The binder in this study, a 63-residue minibinder, covers a patch of its target where several strands run together. The patch is largely hydrophobic, with polar and charged side chains among the greasy ones. The target is craniofacial development protein 2-like from Artemia franciscana, and the sequence shown may be only one domain of it.

Target sequence: MRTLDKFRIDIAGLSETRLTGFGTLNNETYHILYSGLETRKEAGVGMTLGSRAEKCLVDWEPINEQILRARFATSQAKLTVFVVYAPTNDTVDQIKNDFYRVLSNVVSKAHQHDIVTLCGDFNAKV

Starting binder sequence: MEPEYIVQIYEKDGHKFATIIQKNPDGISGLTFWEIDPNVPDYNTTGPVKESELPEWIRELLR

Modelled complex:
């Protein structure tokens, strides 16, 4: 029987990365996942990973320049985190509706028994 | 401006977990996930709250 250890996973959600495509940035100091537009250096989201978070990462997905998904395995649970950069209330309604439609779709596809949470600049209610 | 927090407590198979999201004014959001003592009281925010609105035991986790 394993003794209960306190696991702590730390991440940070980033917006306005202005990185194109998707990928990772790693060095001695930081580990970053990012998701941006294919060619334009504007918008973009990212996730910085603490040391434990990086080791627990199961998979991740660059959804678009406003949404990034990452999945982590802990000893007792799986966690899915979405980094979200929602449009402002001033944004044209069609753009807002499209964003929430995409967000709702990807959240609905999360594994059934995962803990699911959002971080970033979100006023996104499903 | 001061940070805002979103806290959720999850229960699964006799274990409790917390997520605490800190929304900073600069647009960076931190998320910390823990397995916590299963005997702590239930607590969940309904929306972002200021640190002063959090229970003391939650504020201690932020340190």
């Amino acid at each position: 029987m394993r003794t209960l250890d306190k696991f702590r996973i730390d991440i940070a959600g980033l917006s306005e990365t202005r990185l194109t495509g998707f990928g990772t940035l790693n060095n001695e100091t930081y580990h970053i996942l990012y998701s941006g537009l294919e060619t334009r250096k504007e918008a973009g989201v990212g996730m910085t990973l603490g040391s434990r978070a990086e080791k627990c990462l199961v998979d991740w997905e660059p959804i678009n320049e406003q949404i990034l998904r990452a999945r982590f395995a802990t000893s007792q649970a799986k966690l899915t985190v979405f980094v979200v950069y929602a449009p402002t209330n001033d944004t044209v309604d069609q753009i807002k509706n499209d964003f929430y439609r995409v967000l709702s779709n990807v959240v609905s596809k999360a594994h059934q028994h995962d803990i699911v949470t959002l971080c970033g600049d979100f006023n996104a209610k499903v | 401006m001061e940070p805002e927090y979103i806290v959720q407590i999850y229960e699964k198979d006799g274990h409790k977990f917390a997520t605490i999201i800190q929304k900073n004014p600069d647009g960076i959001s931190g998320l910390t996930f823990w397995e916590i003592d299963p005997n702590v009281p239930d607590y969940n925010t309904t929306g972002p709250v200021k640190e002063s609105e959090l229970p003391e035991w939650i504020r201690e986790l932020l340190r």

Every structure, contact and outcome described here was computed by a prediction model; nothing was measured at the bench, and whether any of these designs really binds is unknown.

The target contributed three stretches of strand: Arg8 to Gly13, Ala77 to Val81, and Ile115 to Cys119. Loop residues including Phe7, Thr74, Gln76, Gly120 and Phe122 completed the site. The binder's third strand lay along the first stretch, where Ser29, Leu31 and Phe33 shared backbone-to-backbone hydrogen bonds with the target's Gly13, Ile11 and Ile9. Phe33 also pressed on Thr74, Leu79 and Ile115. From the binder's second strand, Phe17 covered Gln76, Ala77 and Ile115, His15 bonded to Gln76, and Ile21 met Cys119. Thr32 and Trp34 both lay on Arg8.

Each mutant below was built from the best design at that point, called the reference, and compared with it.

### Mutant 1: positions 17, 29 and 32

With p.Phe17Leu, p.Ser29Glu and p.Thr32Ser engineered into this binder, the target was predicted to find it a looser partner, and the starting design stayed the reference. Phe17 had covered Gln76, Ala77 and Ile115; Ser29 had bonded to Gly13 and Gly120; Thr32 had touched Arg8 and bonded to Asp10. The model could not place the mutant reliably, so its new contacts are unknown. Glu29 may have been one burden, being larger than Ser and charged, but the three swaps were not separated.

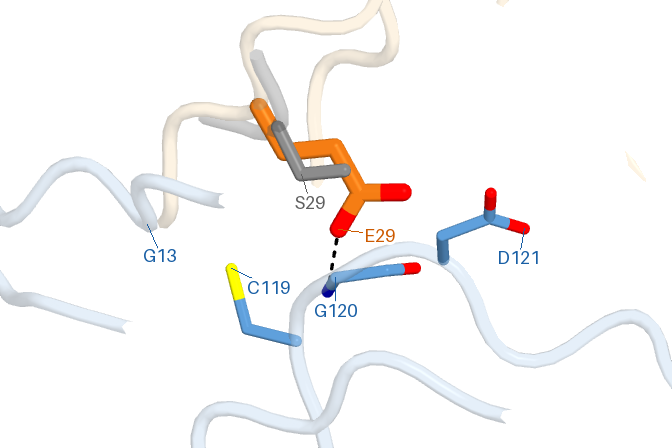
Close-up of p.Ser29Glu, with the old side chain in gray, the new one in orange and the target's Gly13, Cys119, Gly120 and Asp121 in blue. In every panel, a dashed line is a polar contact in that particular model; the text goes by what most predictions agree on, which may be fewer bonds.

### Mutant 2: position 33

With p.Phe33Met swapped in, the binder ended up, by prediction, a weaker binder, and the reference did not change. Phe33 sat in the third strand, its ring against the target's Ile9, Thr74, Leu79 and Ile115. No dependable placement was obtained for Met33. Met is also hydrophobic, but it is flexible and has no aromatic ring, which probably made it a poorer filler for this greasy pocket.

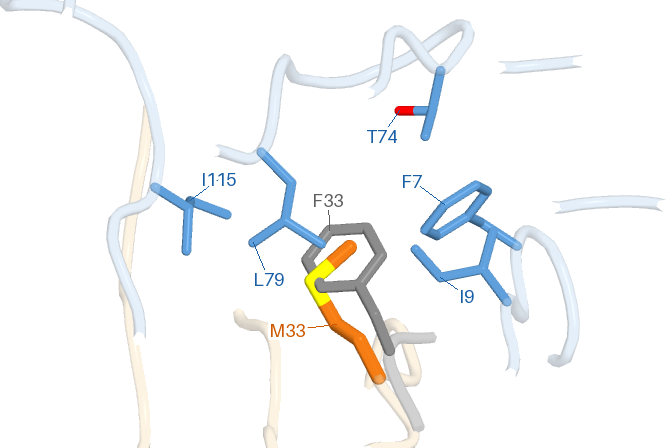
Close-up of p.Phe33Met with the target's Phe7, Ile9, Thr74, Leu79 and Ile115.

### Mutant 3: position 21

The p.Ile21Val variant's grip on the target was predicted to be tighter than before, and it became the new reference. Residue 21, in the second strand, rested on the target's Cys119 both before and after the swap. Elsewhere, Phe33 lost its contact with Thr74. The listed contacts therefore do not account for the gain; perhaps the slightly smaller hydrophobic side chain simply fitted better beside Cys119.

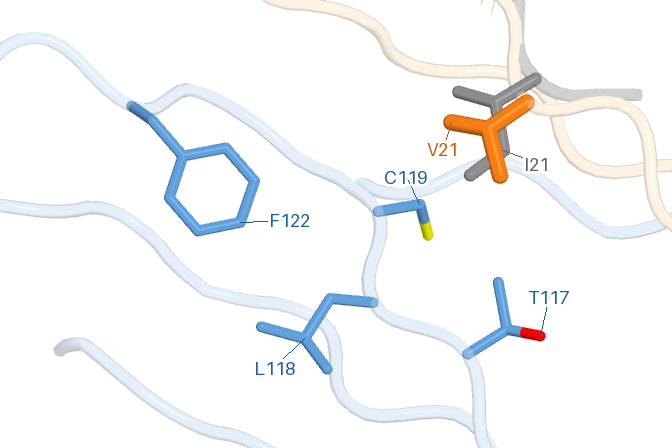
Close-up of p.Ile21Val with the target's Thr117, Leu118, Cys119 and Phe122.

### Mutant 4: positions 23, 28 and 34

With p.Lys23Leu, p.Ile28Ser and p.Trp34Met, the binder appeared, in the model's ranking, to bind the target more tightly, and all three swaps were carried forward. Lys23 had only grazed Gly120 and Phe122, whereas Leu23 settled against Phe122. Ile28 had leaned on Leu14; Ser28 made just a light contact with Gly13. Met34 kept the contact with Arg8 that Trp34 had made.

Around them, Phe33 gained Phe7, Lys12 gained Ile115, and Glu35 formed a backbone-to-backbone hydrogen bond with Phe7. In exchange, His15 lost its hydrogen bond to Gln76, and Ser29 and Leu31 lost contact with Cys119. Replacing a charged side chain with a hydrophobic one beside Phe122 may have helped, but no single swap can be credited.

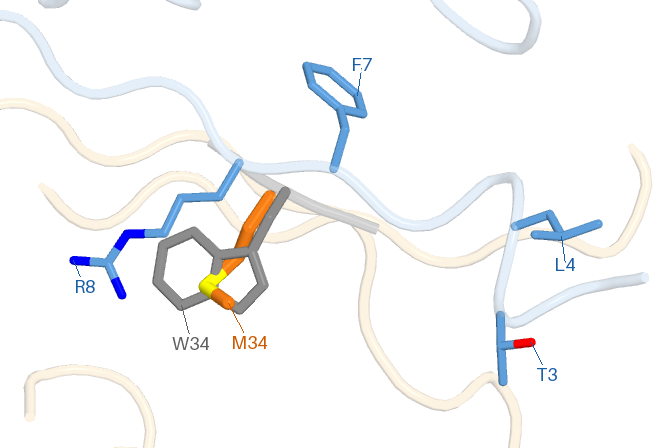
Close-up of p.Trp34Met with the target's Thr3, Leu4, Phe7 and Arg8.

### Mutant 5: position 30

Here is the call for p.Gly30Ala: predicted binding was flat, and the reference stayed as it was. Gly30, in the third strand, lightly touched the target's Ile11 and Ala12, and Ala30 did the same. The swap added a single methyl group, apparently too small a change to matter here.

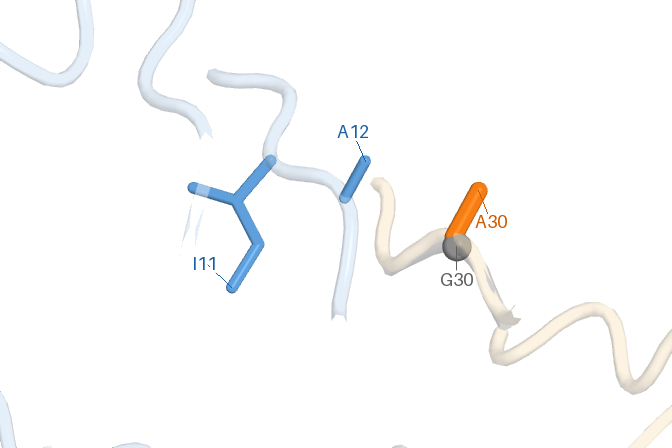
Close-up of p.Gly30Ala with the target's Ile11 and Ala12.

### Mutant 6: positions 15, 30 and 47

Tagged p.His15Lys, p.Gly30Ala and p.Gly47Glu, the binder was predicted to bind the target far less readily, and it was set aside. Lys15 still lay on Gln76, as His15 had. Ala30 kept the same light touch on Ile11 and Ala12, and loop residue 47 met nothing on the target in either form. Tyr10 even gained a hydrogen bond to the backbone of Val116. The contacts do not explain so large a drop. Since p.Gly30Ala alone had been neutral, suspicion fell on the other two swaps.

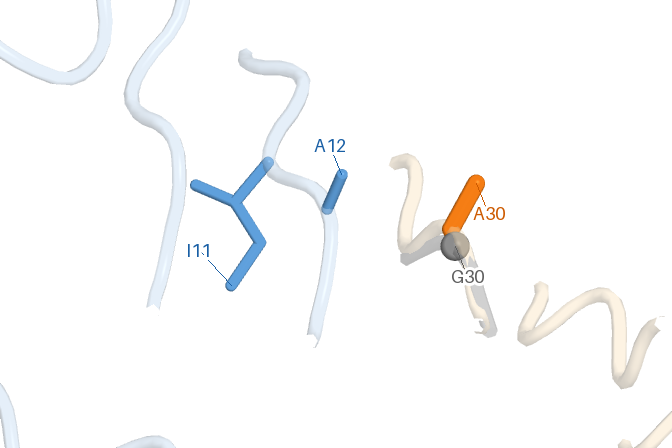
Close-up of p.Gly30Ala, in the mutant that also carried p.His15Lys and p.Gly47Glu, with the target's Ile11 and Ala12.

### Mutant 7: positions 11 and 17

With p.Glu11Asp and p.Phe17Leu engineered in, the target was predicted to find the binder a much looser partner, and the reference held. Glu11, in the first strand, had made no steady contact with the target, while Phe17 had covered Gln76, Ala77 and Ile115. The model gave no trustworthy placement for the pair. Leu17 offered less surface than Phe and no ring, which may have cost contact, though the share due to Asp11 is unknown.

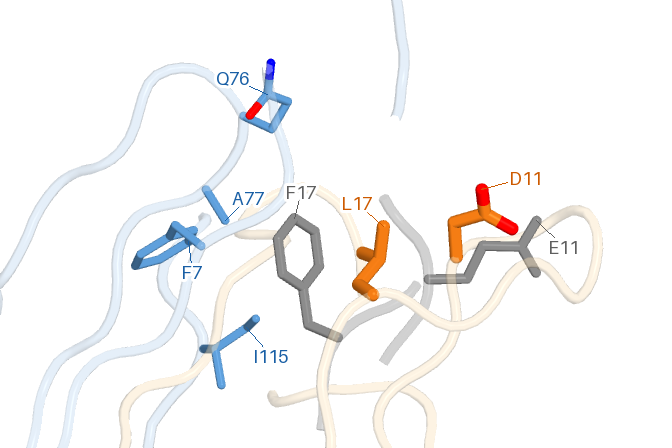
Close-up of p.Phe17Leu and p.Glu11Asp, laid onto the earlier design's pose, with the target's Phe7, Gln76, Ala77 and Ile115.

### Mutant 8: position 15

With p.His15Lys swapped in alone, the binder ended up, by prediction, a far weaker binder, and His15 was kept. His15 had rested on Gln76; Lys15 only brushed it, and Lys12 lost its contact with Ile115. A likely reason is that Lys brought a full positive charge to a neutral neighbour, Gln76, that could not balance it.

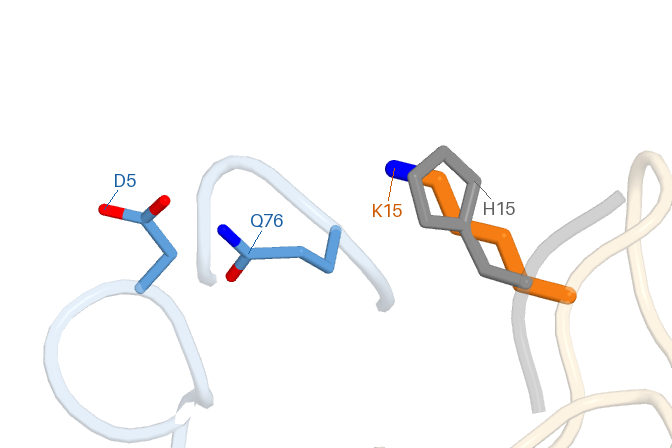
Close-up of p.His15Lys with the target's Asp5 and Gln76.

### Mutant 9: positions 31, 33 and 34

The grip of the p.Leu31Lys, p.Phe33Met and p.Met34Glu variant on the target was predicted to be far looser than before, so the reference was unchanged. Leu31 had lain among Ile11, Val81 and Thr117, Phe33 among Phe7, Ile9, Leu79 and Ile115, and Met34 on Arg8. The mutant could not be placed with confidence. Lys31 would have put a charge into a mostly hydrophobic setting, a probable penalty. Glu34 offered Arg8 an opposite charge, yet the combination still fell; the individual effects remain unresolved.

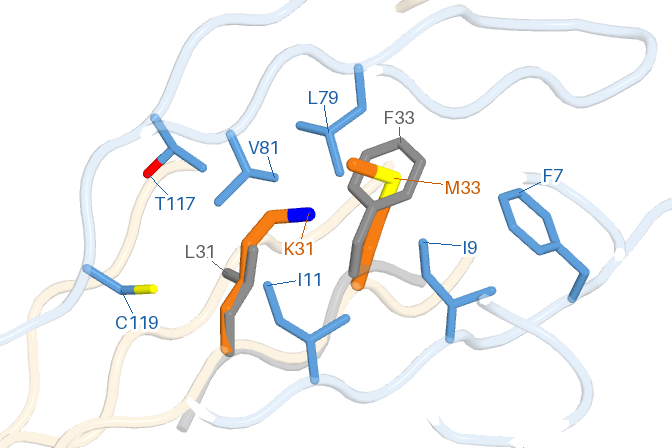
Close-up of p.Leu31Lys and p.Phe33Met, laid onto the earlier design's pose, with the target's Phe7, Ile9, Ile11, Leu79, Val81, Thr117 and Cys119.

### Mutant 10: position 18

With p.Ala18Ile, the binder appeared, by prediction, to bind the target about as tightly as before, and the swap was not kept. Position 18, in the second strand, had no steady contact with the target as Ala or as Ile. His15 regained a hydrogen bond to Gln76, but this brought no predicted advantage. The extra hydrophobic bulk probably counted for little because it did not meet the target.

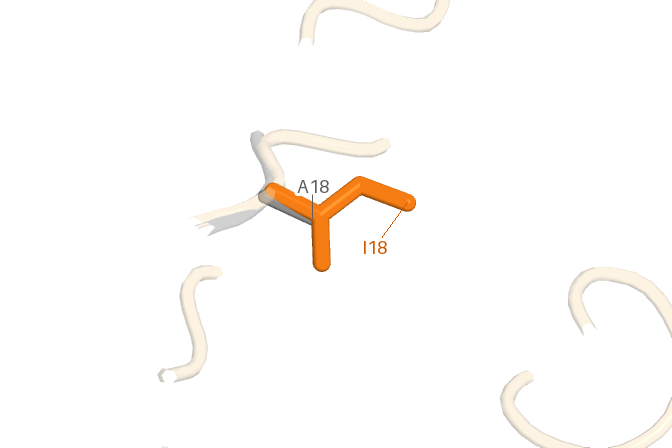
Close-up of p.Ala18Ile, where no target residue lies close enough to be drawn.

### Mutant 11: position 17

Here is the call for p.Phe17Lys: predicted binding was sharply down, and the reference stood. Phe17 had spread over Gln76, Ala77 and Ile115. The model found no reliable position for the Lys17 version. A charged side chain was probably a poor substitute for an aromatic ring next to Ala77 and Ile115, both hydrophobic.

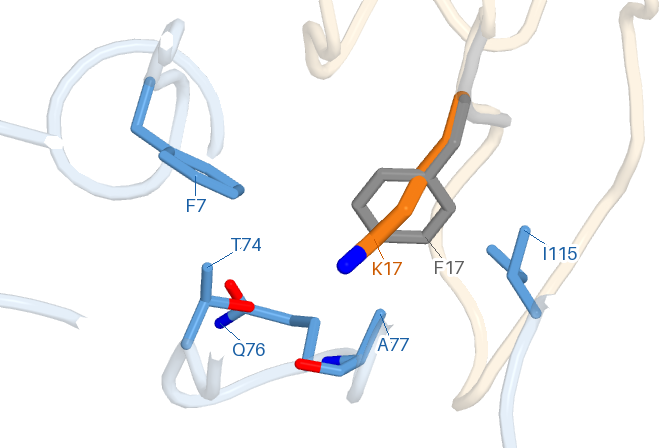
Close-up of p.Phe17Lys, laid onto the earlier design's pose, with the target's Phe7, Thr74, Gln76, Ala77 and Ile115.

### Mutant 12: positions 9 and 17

Tagged p.Ile9Val and p.Phe17Leu, the binder was predicted to bind the target more readily, and it became the new reference. Residue 9, in the first strand, had no steady contact with the target before or after. Leu17 gave up Ala77 and Ile115 but kept Gln76 and reached Phe7.

His15 regained its hydrogen bond to Gln76, the backbone of Gly27 bonded to Tyr85, and Phe33 touched Thr74 again. Lys12 lost its hydrogen bond to the backbone of His113 and its contact with Ile115. Leu17 may have done well by meeting Phe7 with a compact hydrophobic side chain, but the pair was tested together, and Leu17 had been part of weaker combinations before.

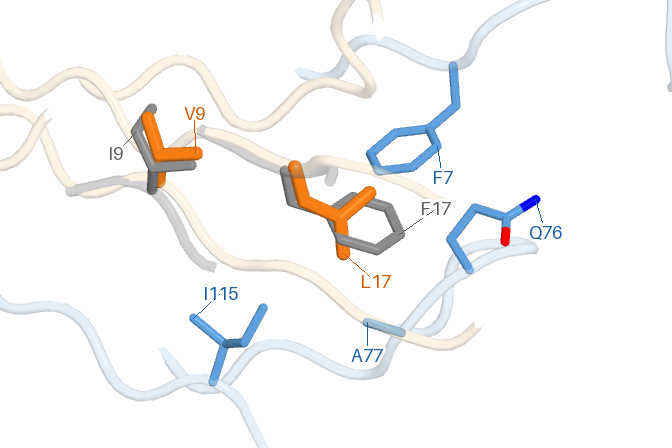
Close-up of p.Phe17Leu and p.Ile9Val with the target's Phe7, Gln76, Ala77 and Ile115.

### Mutant 13: positions 15, 40 and 47

With p.His15Lys, p.Val40Ala and p.Gly47Glu engineered in, the target was predicted to find the binder a looser partner, and the reference was retained. Lys15 kept both the contact and the hydrogen bond to Gln76. Positions 40 and 47, both in loops, met nothing steady on the target in either form. Leu17 lost Phe7, however, and Gly27 lost its bond to Tyr85. The unbalanced charge of Lys15 may again have been a cost, even with its local contacts intact.

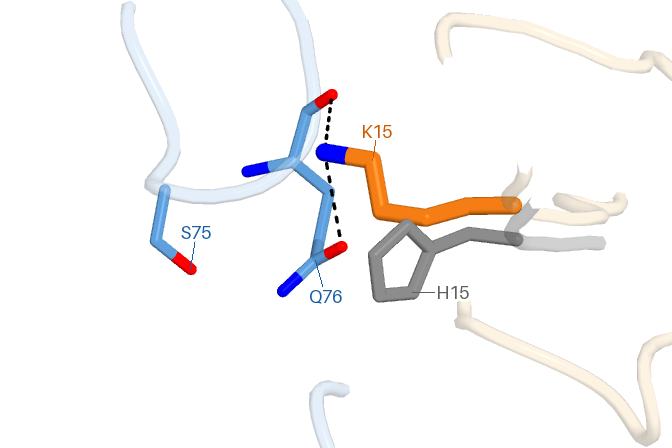
Close-up of p.His15Lys with the target's Ser75 and Gln76.

### Mutant 14: positions 7, 15 and 37

With p.Val7Ile, p.His15Lys and p.Asp37Thr swapped in, the binder ended up, by prediction, a far weaker binder, and none of the three was adopted. Residue 7 stayed out of contact, Lys15 held on to Gln76, and Thr37 gained a contact with Met1 that Asp37 had lacked. Phe33 and Glu35 also reached Gln76, and Met34 reached Thr3. Against this, Leu17 and Glu35 came away from Phe7, and Gly27 lost Tyr85. The losses around Phe7 may have outweighed the new contacts, but the swaps cannot be separated.

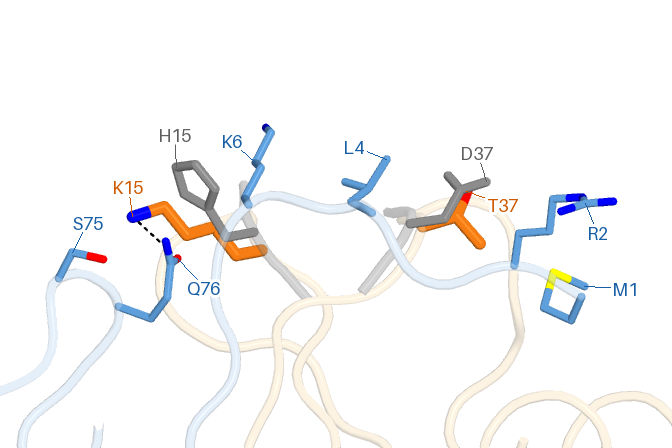
Close-up of p.His15Lys and p.Asp37Thr with the target's Met1, Arg2, Leu4, Lys6, Ser75 and Gln76.

### Mutant 15: positions 8 and 30

The p.Gln8Lys and p.Gly30Ala variant's grip on the target was predicted to be about the same as before, and the reference was kept. Residue 8, in the first strand, had no steady contact in either form, and Ala30 repeated Gly30's light touch on Ile11 and Ala12. Gly27 lost its hydrogen bond to Tyr85 without a clear predicted cost. A charge at position 8 was probably tolerated because it did not press on the target.

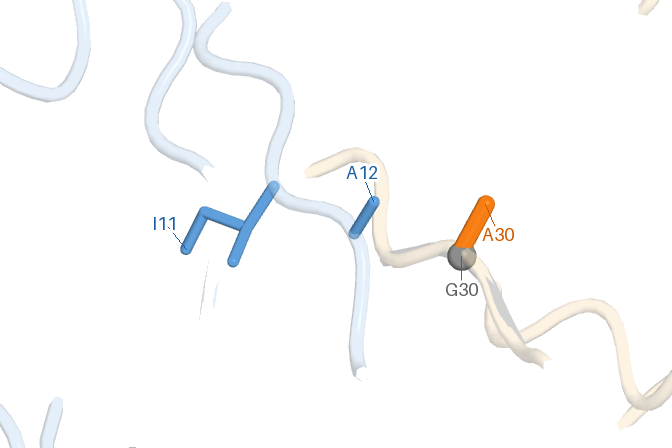
Close-up of p.Gly30Ala, in the mutant that also carried p.Gln8Lys, with the target's Ile11 and Ala12.

### Mutant 16: positions 17, 23 and 35

With p.Leu17Gln, p.Leu23Ala and p.Glu35Lys, the binder appeared, by prediction, to bind the target much less tightly, and the reference remained. Leu17 had lain on Phe7 and Gln76, Leu23 had lightly touched Gly120 and Phe122, and Glu35 had rested on Lys6 and Phe7. The model offered no dependable placement for the mutant. Lys35 would have set a positive charge near the target's own Lys6, a plausible source of repulsion, though the other two swaps may have contributed.

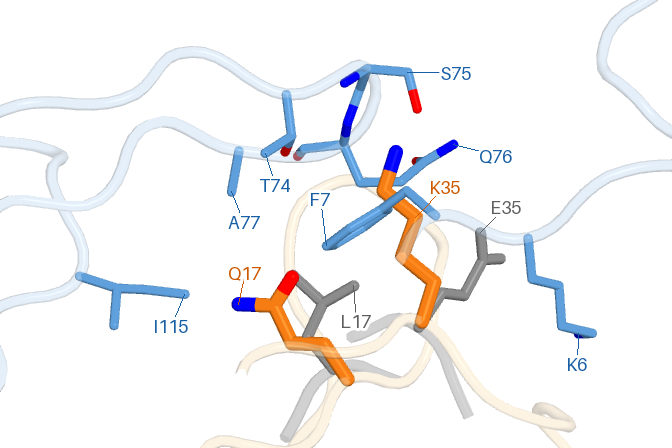
Close-up of p.Glu35Lys and p.Leu17Gln, laid onto the earlier design's pose, with the target's Lys6, Phe7, Thr74, Ser75, Gln76, Ala77 and Ile115.

### Mutant 17: positions 17, 23 and 61

Here is the call for p.Leu17Tyr, p.Leu23Val and p.Leu61Val: predicted binding was down, and the reference stayed. Tyr17 moved onto Ala77 and Ile115, leaving Phe7 and Gln76. Val23 lost the light contact with Gly120 and Phe122. Val61, in the helix, gained a backbone hydrogen bond to Arg8, and Lys12 bonded to the backbone of His113. Gly27 lost Tyr85, and Glu35 lost Lys6. The shorter Val23 may have fallen short of Phe122, but the combination hides each swap's share.

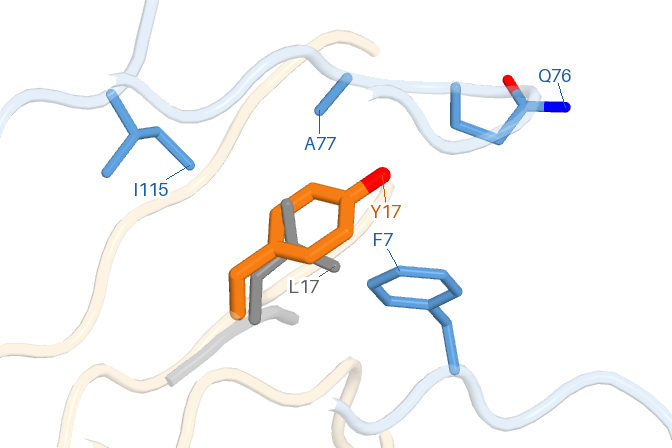
Close-up of p.Leu17Tyr with the target's Phe7, Gln76, Ala77 and Ile115.

### Mutant 18: positions 17 and 21

Tagged p.Leu17Phe and p.Val21Ile, the binder was predicted to bind the target far less readily, and it was not carried forward. Both swaps restored the starting residues. Phe17 returned to Gln76, Ala77 and Ile115 but gave up Phe7. Ile21 left Cys119 and only skimmed Thr117 and Leu118. Gly27 lost Tyr85, Phe33 lost Thr74, and Glu35 lost Phe7. The larger side chains probably suited this version of the interface less well, though their effects were not separated.

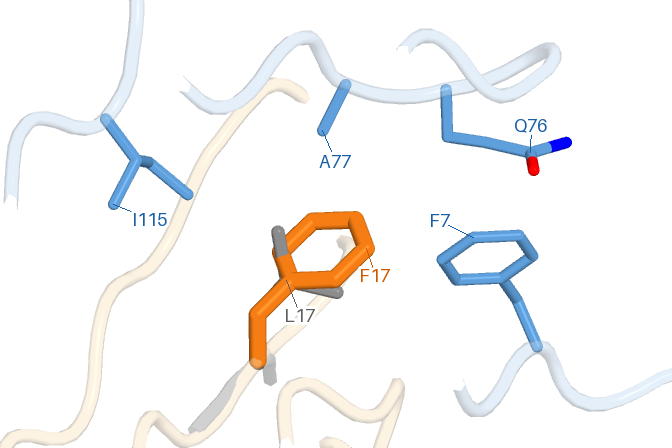
Close-up of p.Leu17Phe with the target's Phe7, Gln76, Ala77 and Ile115.

### The best design

The best design overall was Mutant 12, predicted to bind far better than the starting design. It carried Val9, Leu17, Val21, Leu23, Ser28 and Met34.

Final binder sequence: MEPEYIVQVYEKDGHKLATIVQLNPDGSSGLTFMEIDPNVPDYNTTGPVKESELPEWIRELLR

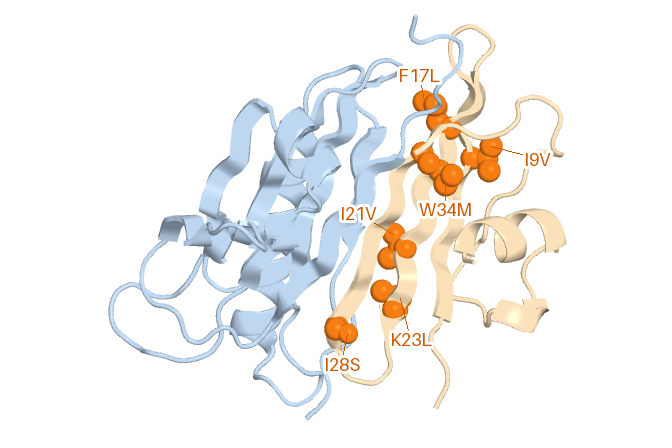
The whole final complex, with the target in pale blue, the binder in pale orange and the side chains that differ from the start as orange spheres.

### What this target wants from a binder

The predictions favored a third strand that pairs with the target's Phe7 to Gly13 through the backbones of Ser29, Leu31, Phe33 and Glu35. Position 33 called for Phe: Met alone was predicted to be weaker. Leu31 suited its hydrophobic surroundings, and the one combination that placed Lys there fell sharply.

In the second strand, position 21 favored Val against Cys119. Position 17 favored Leu in the final setting, but only alongside Val9 was it predicted to help; Lys in the earlier design, and combinations bringing Gln, Tyr or Phe into the later one, all fared worse. Position 15 favored His beside Gln76, since every mutant with Lys there lost ground, even when the contact survived. Leu23 near Phe122 and Met34 on Arg8 arrived together in an improved design, so their separate worth is unproven.

The predictions advised against positive charge at positions 15 and 17 and, less certainly, at 31 and at 35, close to Lys6. Ser29 and Thr32 were best left alone, on the evidence of a single combined mutant. Position 30 accepted Gly or Ala equally, and positions 8 and 18, away from the target, offered little to gain. Contacts alone were an incomplete guide: several mutants kept or gained them and were still predicted to bind less well.